# Designing a minibinder against an aspartate kinase surface

Exposed strand edges and greasy side chains pose a double chemical problem: a binder has to satisfy backbone hydrogen bonds while fitting the nonpolar surface beside them. The site here, on aspartate kinase from Terrabacteria group bacterium ANGP1, offered both, and the starting point was a 92-residue minibinder. All structures and binding effects below were computed, and none is an experimental result.

Target sequence: MRVALHPAAVVRARVPATLERSLQSALGAVYAPFFTVRGPDVLVVTLQETEWMRLAARFSSAAVERGLRLISIDEAPPDPAFVNRLARVVAAAGVPASTFPAFYRDHLVVPAEHAQRCLDTVLQLGIET

Starting binder: MSIEEKIKKLLDKYFKDYKKLEKVKDKDGPYYIFPPKGIVLEDGKKYKIIALKVPYDEEKEILKSIAYIIEDSKGNKKIMTYNFNELIDKLR

The predicted pose of the binder on its target:
Amino acid sequence: MRVALHPAAVVRARVPATLERSLQSALGAVYAPFFTVRGPDVLVVTLQETEWMRLAARFSSAAVERGLRLISIDEAPPDPAFVNRLARVVAAAGVPASTFPAFYRDHLVVPAEHAQRCLDTVLQLGIET
Amino acid sequence: MSIEEKIKKLLDKYFKDYKKLEKVKDKDGPYYIFPPKGIVLEDGKKYKIIALKVPYDEEKEILKSIAYIIEDSKGNKKIMTYNFNELIDKLR
């Protein structure tokens, strides 16, 4: 298990769901990782700030949250219990993170002011695992 | 390797004790039951993972995406999707 804090800033853009097709087309050229969460009215996309800057003029109505950082966990334990424990310990630490479990890798996105606390929490979980 | 075999290989590696694969077909393609009790956070708020959805192109036999259906305590559902190309590379 290897934990890394990504050096580049990440943004979270809230795009009207009516623009989903346009956004999905634009995301075809975006470097990984990026994540989408679709609700009924809003599609939330999380991606590197530099990638968003190339898209921003096309989505001028988006509400954008900046100042986020990405933590990646490579070769996490292949166990649903690890994903659950990760979410629980991060929440208990008071870190307002978003978690994105992927099959070969887990990701967390967190405001920059909480990034070190989040990283320390994840590193401690790795020691106990 | 068939699409089903690729999905099973992924689940066997990353999700021990998943329930039997159930192929359900809708307008977006088939999906499989993810083991219950998964939790994700969205901006600190807890959501349950209630399903894993794996749309595919039946004619080309290729995977299109992977998404979780997630649910808050009030029953509100959202769809969480990843960049899928990293997973395709892992299956090759």
């Amino acid at each position: 298990m290897r934990v890394a804090l990504h050096p580049a800033a990440v943004v979270r853009a809230r795009v009207p769901a009516t623009l989903e097709r346009s956004l999905q087309s634009a995301l075809g050229a975006v470097y990984a990782p990026f994540f989408t969460v679709r609700g009924p009215d809003v599609l939330v996309v999380t991606l590197q700030e530099t990638e968003w800057m190339r898209l921003a003029a096309r989505f001028s109505s988006a509400a954008v949250e900046r100042g986020l950082r990405l933590i990646s966990i490579d070769e996490a334990p292949p166990d649903p219990a690890f994903v659950n424990r990760l979410a629980r310990v991060v929440a208990a630490a008071g870190v307002p993170a978003s978690t994105f479990p992927a099959f070969y890798r887990d990701h967390l996105v967190v405001p920059a002011e909480h990034a070190q606390r989040c990283l320390d929490t994840v590193l401690q979980l790795g020691i106990e695992t | 390797m068939s699409i089903e075999e690729k999905i099973k290989k992924l689940l066997d590696k990353y999700f021990k004790d998943y329930k039997k694969l159930e192929k359900v077909k809708d307008k977006d393609g088939p999906y499989y039951i993810f083991p219950p009790k998964g939790i994700v956070l969205e901006d600190g708020k807890k959501y349950k993972i209630i399903a894993l959805k794996v749309p595919y192109d039946e004619e080309k036999e290729i995977l299109k995406s992977i998404a979780y259906i997630i649910e808050d305590s009030k029953g509100n559902k959202k769809i969480m999707t990843y960049n899928f190309n990293e997973l395709i590379d892992k299956l090759r």

Each variant was compared with the parent sequence, meaning the best design up to then. Mutations were always in the binder, and target residues are labelled as such.

## 1. Positions 39, 41 and 52

With I to Q at position 39, L to M at 41 and L to F at 52, predicted affinity fell sharply. These strand residues had touched target A87, the target A87/V90/A91 helix patch and target F103, respectively. No reliable pose emerged, leaving the cause unresolved.

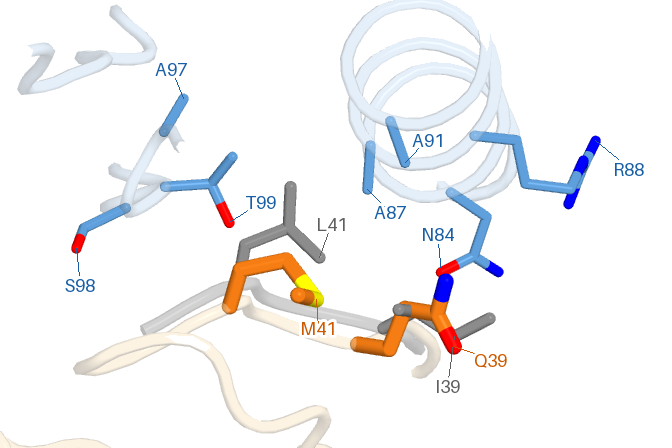
L to M at 41 and I to Q at 39 near target A87 and T99, with old side chains gray, new ones orange and target residues blue. In every panel, a dashed line is a polar contact in that particular model; the text follows the consensus of the predictions, so the two can differ.

## 2. Positions 82 and 83

Y to T at position 82 and N to Y at 83 ranked far worse. Y82 had rested against target F35, F100, P101 and A102, while N83 paired with the target F34 backbone. The complex could not be modelled confidently, but threonine was plausibly too small to replace the ring.

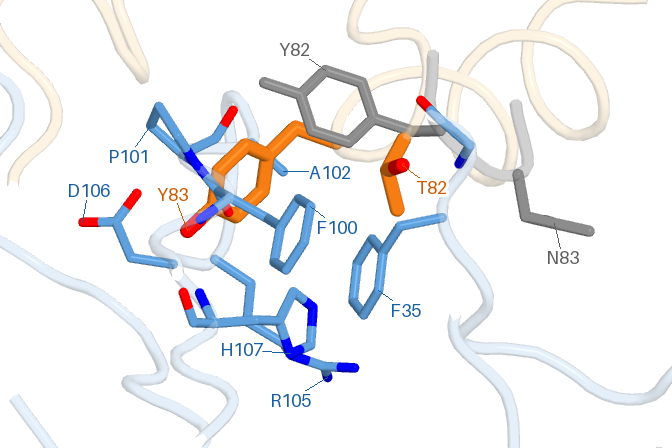
Y to T at 82 and N to Y at 83, overlaid on the parent pose near target F35 and F100.

## 3. Positions 45 and 79

K to N at position 45 and I to T at 79 brought a large predicted loss, with no dependable pose. Of these strand residues, K45 had lacked a stable contact and I79 had bonded to target R38 through its backbone, so the contacts offered little explanation.

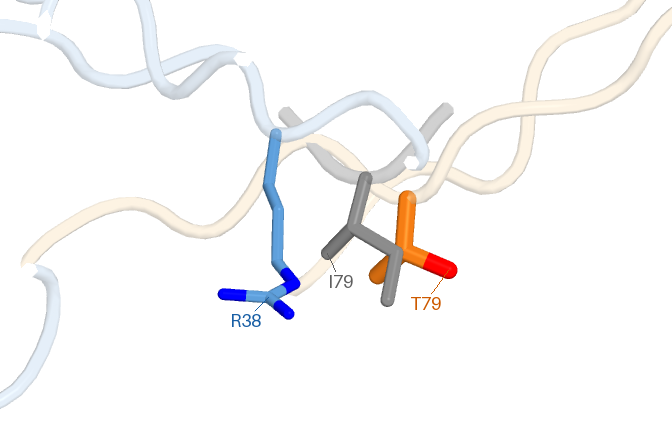
I to T at 79, overlaid on the parent pose beside target R38.

## 4. Positions 41 and 42

L to P at position 41 with E to D at 42 was far inferior by the score. L41 had paired with the target T99 backbone, and E42 had touched target V37. Placement became uncertain, perhaps because proline lacks the backbone NH used in strand pairing.

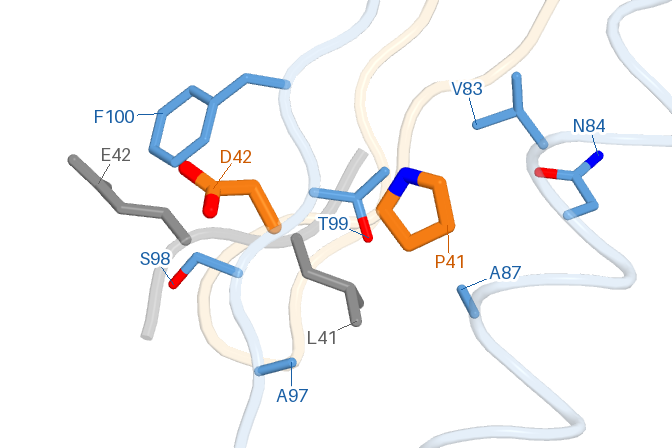
L to P at 41 and E to D at 42 near target A87 and T99.

## 5. Positions 42 and 66

Predicted affinity rose with E to F at position 42 and I to V at 66. F42 extended the contact from target V37 to V44 and F100, a greasy patch that probably suited a ring better than a carboxylate. V66 stayed on target F103, although binder D43 lost its salt bridge to target R12. This became the parent sequence.

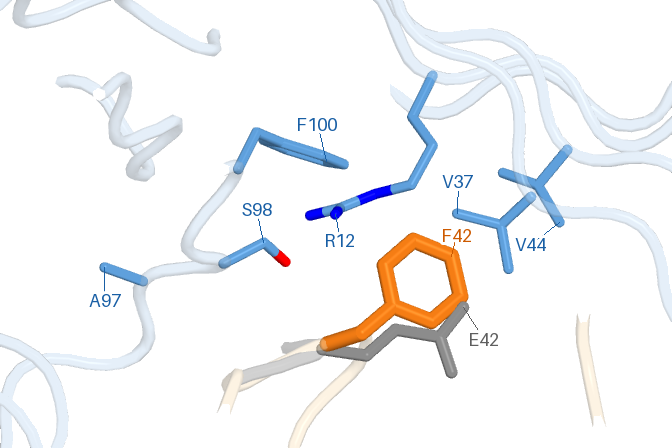
E to F at 42 beside target V37, V44 and F100.

## 6. Positions 16, 38 and 49

K to L at position 16, G to Q at 38 and I to D at 49 ranked much worse and gave no trustworthy pose. The originals had only grazed target P78, N84 and P101, respectively. Loop strain or a charge in the strand at 49 may have disturbed the binder's fold.

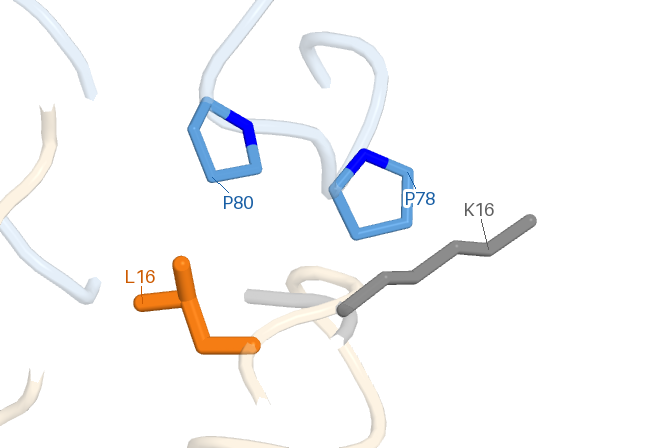
K to L at 16, overlaid on the parent pose near target P78 and P80.

## 7. Positions 37, 68 and 82

A large predicted loss followed K to E at position 37 and Y to M at both 68 and 82. M82 no longer reached target F35 or F100, M68 only brushed target P101, and loop residue 37 remained peripheral. Flexible methionines apparently covered this surface less well than rings.

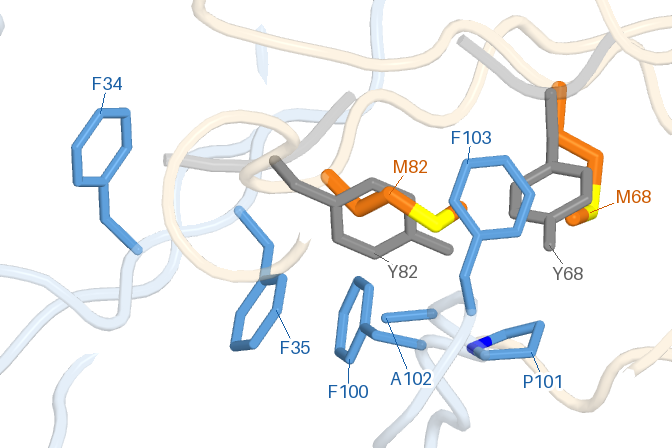
Y to M at 82 and 68 near target F35, F100 and P101.

## 8. Positions 82 and 91

Y to F at position 82 and L to I at 91 gave a predicted gain. F82 still lay against target F35 and A102 but lost the hydrogen bond to target P101, whose backbone binder Y68 now engaged. The hydroxyl at 82 thus seemed dispensable. Residue 91 made no lasting contact before or after. Both mutations were carried forward.

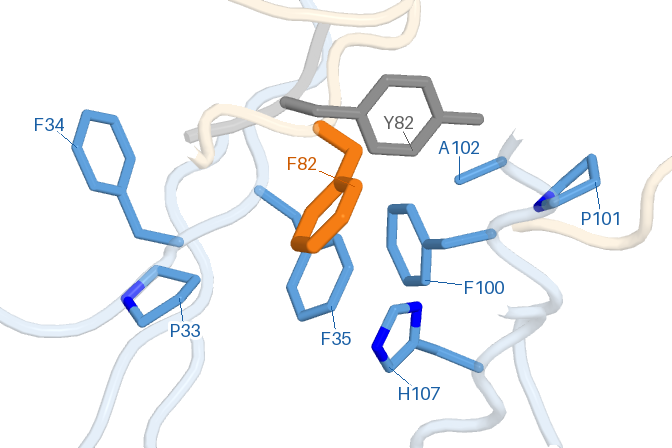
Y to F at 82 beside target F35 and A102.

## 9. Positions 11, 35 and 66

L to V at position 11, P to S at 35 and V to I at 66 proved superior by the score. Restored I66 reached target A102 as well as F103, possibly filling the space better. Helix residue V11 drew back from target F103, and loop residue 35 stayed off the interface. All three entered the parent sequence, their separate effects unknown.

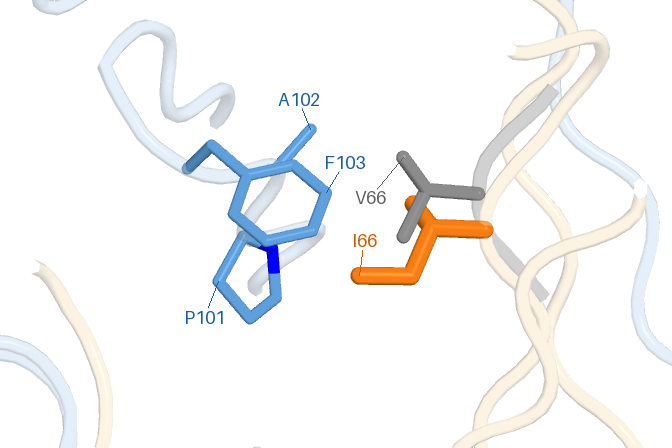
V to I at 66 beside target A102 and F103.

## 10. Positions 39, 79 and 86

I to Q at positions 39 and 79, with E to W at 86, ranked worse. Both glutamines preserved the earlier contacts. W86 settled against target Y104 and R105, which E86 had only skimmed, while binder I91 left target Y104. The contacts did not clearly explain the loss.

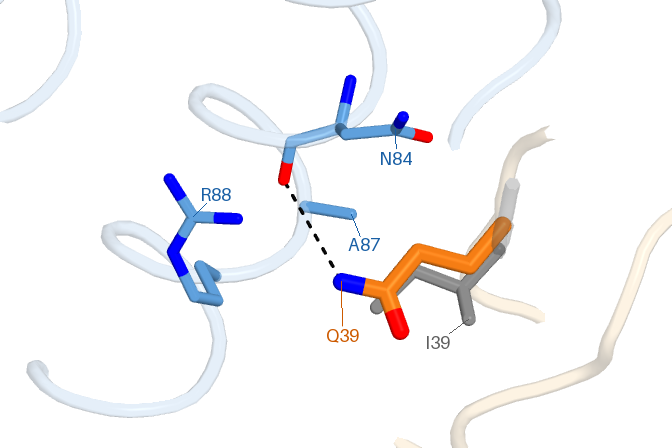
I to Q at 39 near target N84 and A87.

## 11. Positions 11, 39 and 40

Predicted affinity fell steeply with V to F at position 11, I to E at 39 and V to W at 40. F11 pressed closer to target F103 and W40 stayed on target P101, but E39 lost target A87. The binder shifted, perhaps to accommodate the added bulk, and its L41 left target V90 and A91.

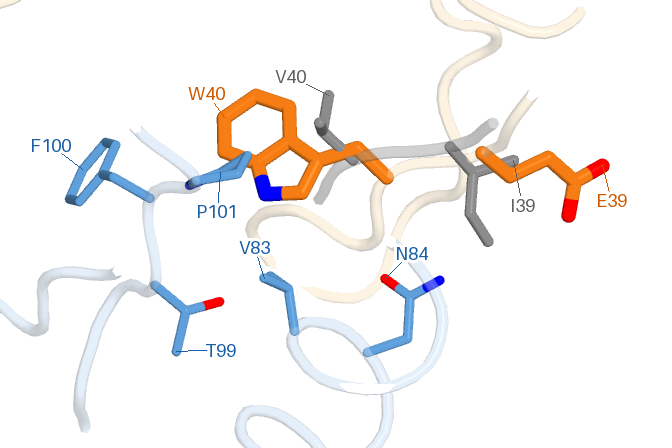
V to W at 40 and I to E at 39 near target N84 and P101, with the old binder overlaid on the new pose.

## 12. Positions 14, 41 and 83

Y to E at position 14, L to I at 41 and N to V at 83 ranked far worse. E14 gave up the tyrosine's packing on target P78 and Y104. I41 kept its backbone bonds but lost target V90 and A91, while V83 stayed on target F34. Reduced nonpolar contact was a likely cause.

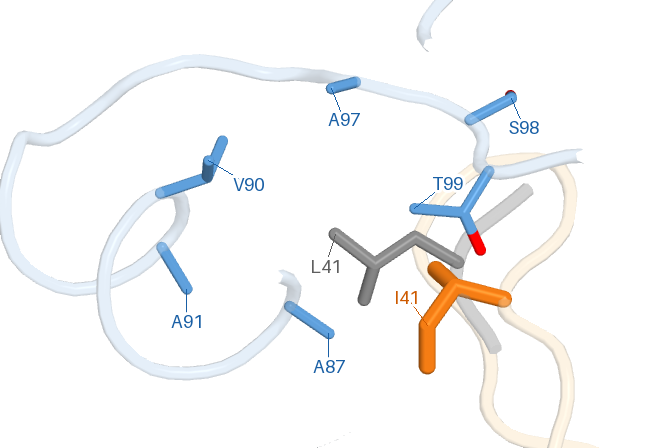
L to I at 41 facing target A87, V90 and A91.

## 13. Positions 42 and 91

F to E at position 42 and I to L at 91, both reversions, produced a predicted loss. Glutamate only grazed target V37 and missed V44, while L91 loosened the contact I91 had by then made with target Y104. Either could have mattered, though the result fitted a preference for a ring at 42.

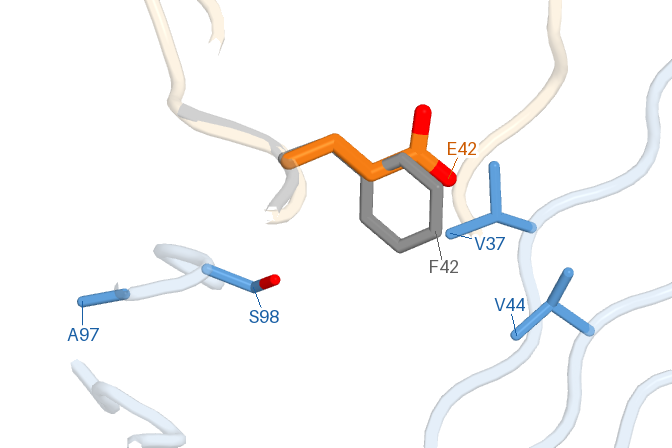
F to E at 42 near target V37 and V44.

## 14. Positions 38, 41 and 68

G to W at position 38, L to Y at 41 and Y to W at 68 were inferior by the score. The pose moved: W38 gained target P80, V83 and P101, and W68 reached target F103. However, Y41 lost target V90 and binder D43 approached the like charge of target E65, which may have offset the new packing.

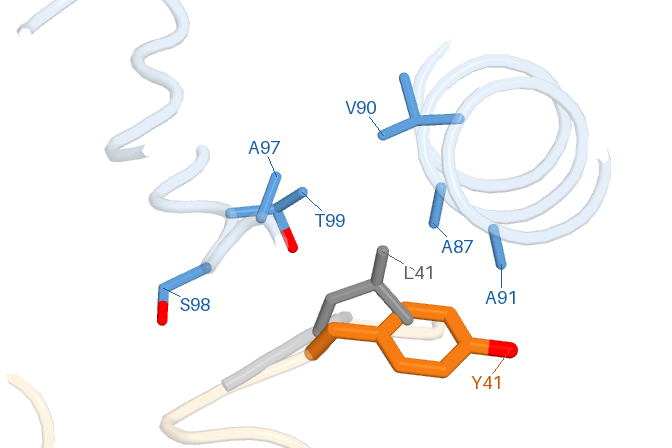
L to Y at 41 facing target A87, V90 and A91.

## 15. Positions 41 and 79

L to I at position 41 and I to N at 79 caused a large predicted loss. N79 kept the backbone bond to target R38, but I41 again missed target V90 and A91. Branching close to the backbone probably denied isoleucine the reach of leucine.

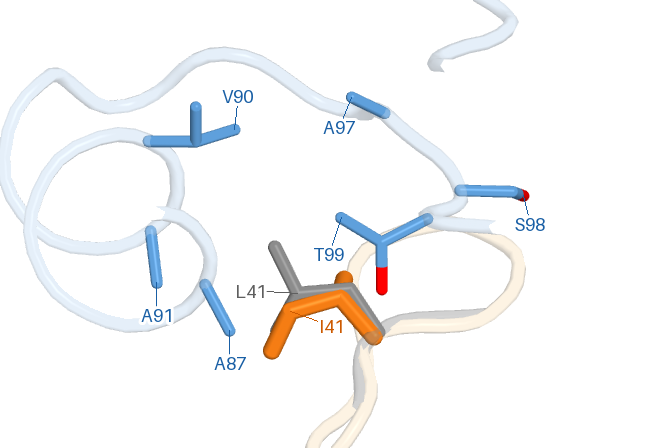
L to I at 41 near target A87, V90 and T99.

## 16. Positions 3, 38 and 80

With I to V at position 3, G to Q at 38 and M to K at 80, predicted affinity fell heavily and the pose was unresolved. I3 and G38 had made little or no contact. Strand residue M80 had covered target V37 and F100, where a charge would likely be costly.

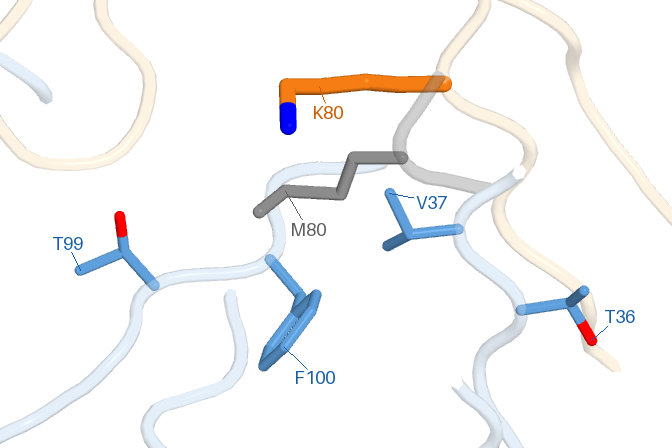
M to K at 80 near target V37 and F100.

## 17. Positions 10 and 82

L to F at position 10 and F to Y at 82 ranked worse. In the helix, F10 added target Y104 to its F103 contact, while binder I91 lost target Y104. Y82 gave up target P33, consistent with phenylalanine fitting better, though neither mutation was tested alone.

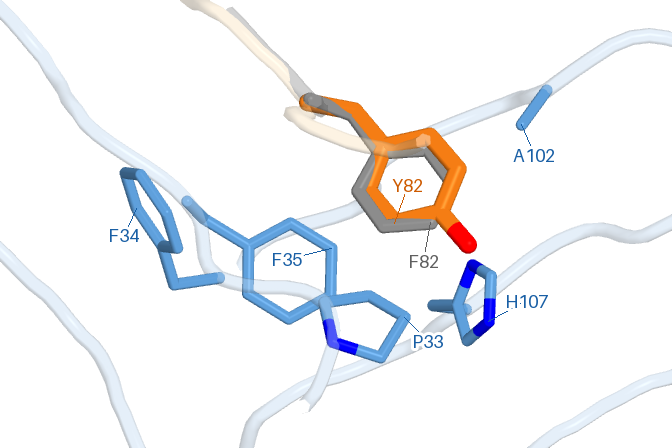
F to Y at 82 near target P33, F35 and H107.

## 18. Positions 10 and 41

L to M at position 10 with L to F at 41 was much inferior by the score. M10 stayed on target F103. F41 lost target V90, and the binder's D43/G44 loop lost its backbone bonds to target A97, suggesting that the ring fitted poorly.

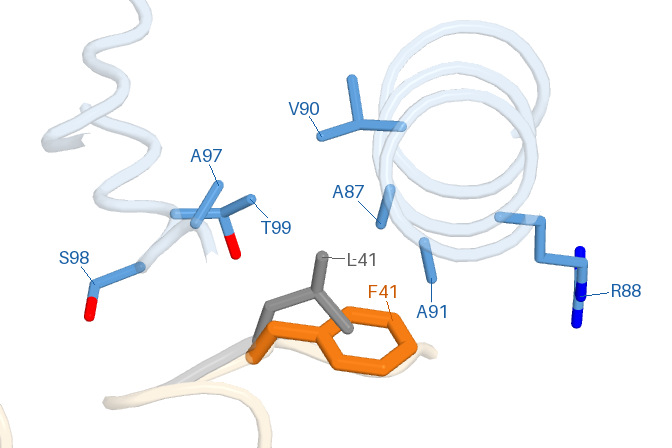
L to F at 41 near target V90, A91 and A97.

## 19. Positions 14 and 37

Y to R at position 14 and K to H at 37 yielded a predicted loss. R14 traded packing on target P78 and Y104 for a salt bridge to target D106, and H37 gained a backbone hydrogen bond to target N84. These polar additions apparently did not repay the lost packing.

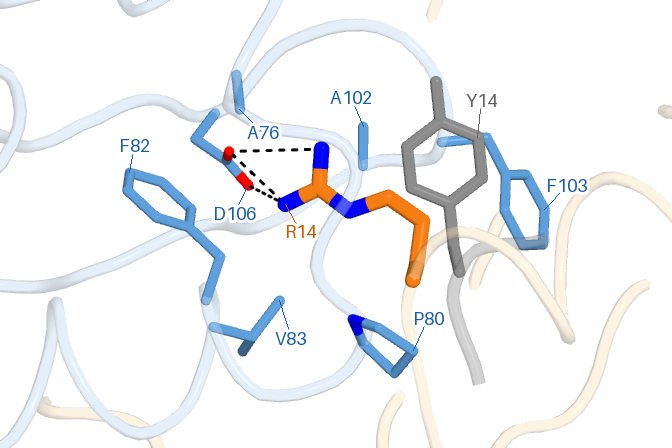
Y to R at 14 near target F103 and D106.

## What the predictions favored

Variant 9 was the best overall, ranking far better than the start with a confidently modelled interface. It carried V11, S35, F42, F82 and I91.

Final binder: MSIEEKIKKLVDKYFKDYKKLEKVKDKDGPYYIFSPKGIVLFDGKKYKIIALKVPYDEEKEILKSIAYIIEDSKGNKKIMTFNFNELIDKIR

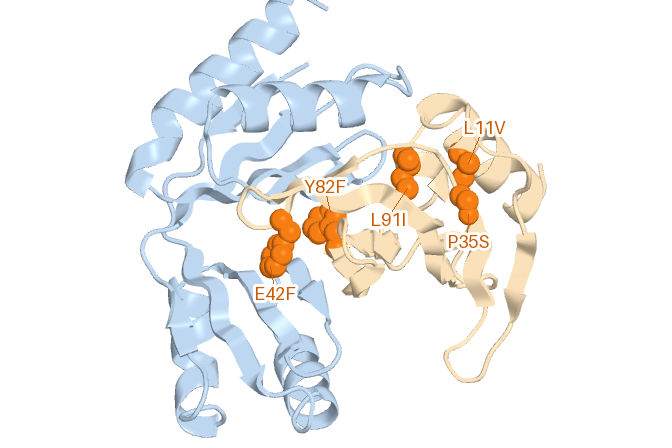
The final complex, with the target pale blue, the binder pale orange and side chains that differ from the start as orange spheres.

The predictions favored backbone pairing on two fronts: binder L41, D43 and G44 with target T99 and A97, and binder I79 and T81 with target R38 and T36. Leucine appeared best at 41, reaching target A87, V90 and A91. Every variant replacing it ranked worse, although each carried other mutations too.

Around that pairing, the models preferred nonpolar side chains: F42 on target V37 and V44, M80 on target V37 and F100, and F82 on target P33, F35, A102 and H107. Binder Y14 and I66 covered target F103, with Y68 on target P101. The predictions argued against charges at 14, 42 or 80, losing the ring at 82, and adding bulk that shifted the pose.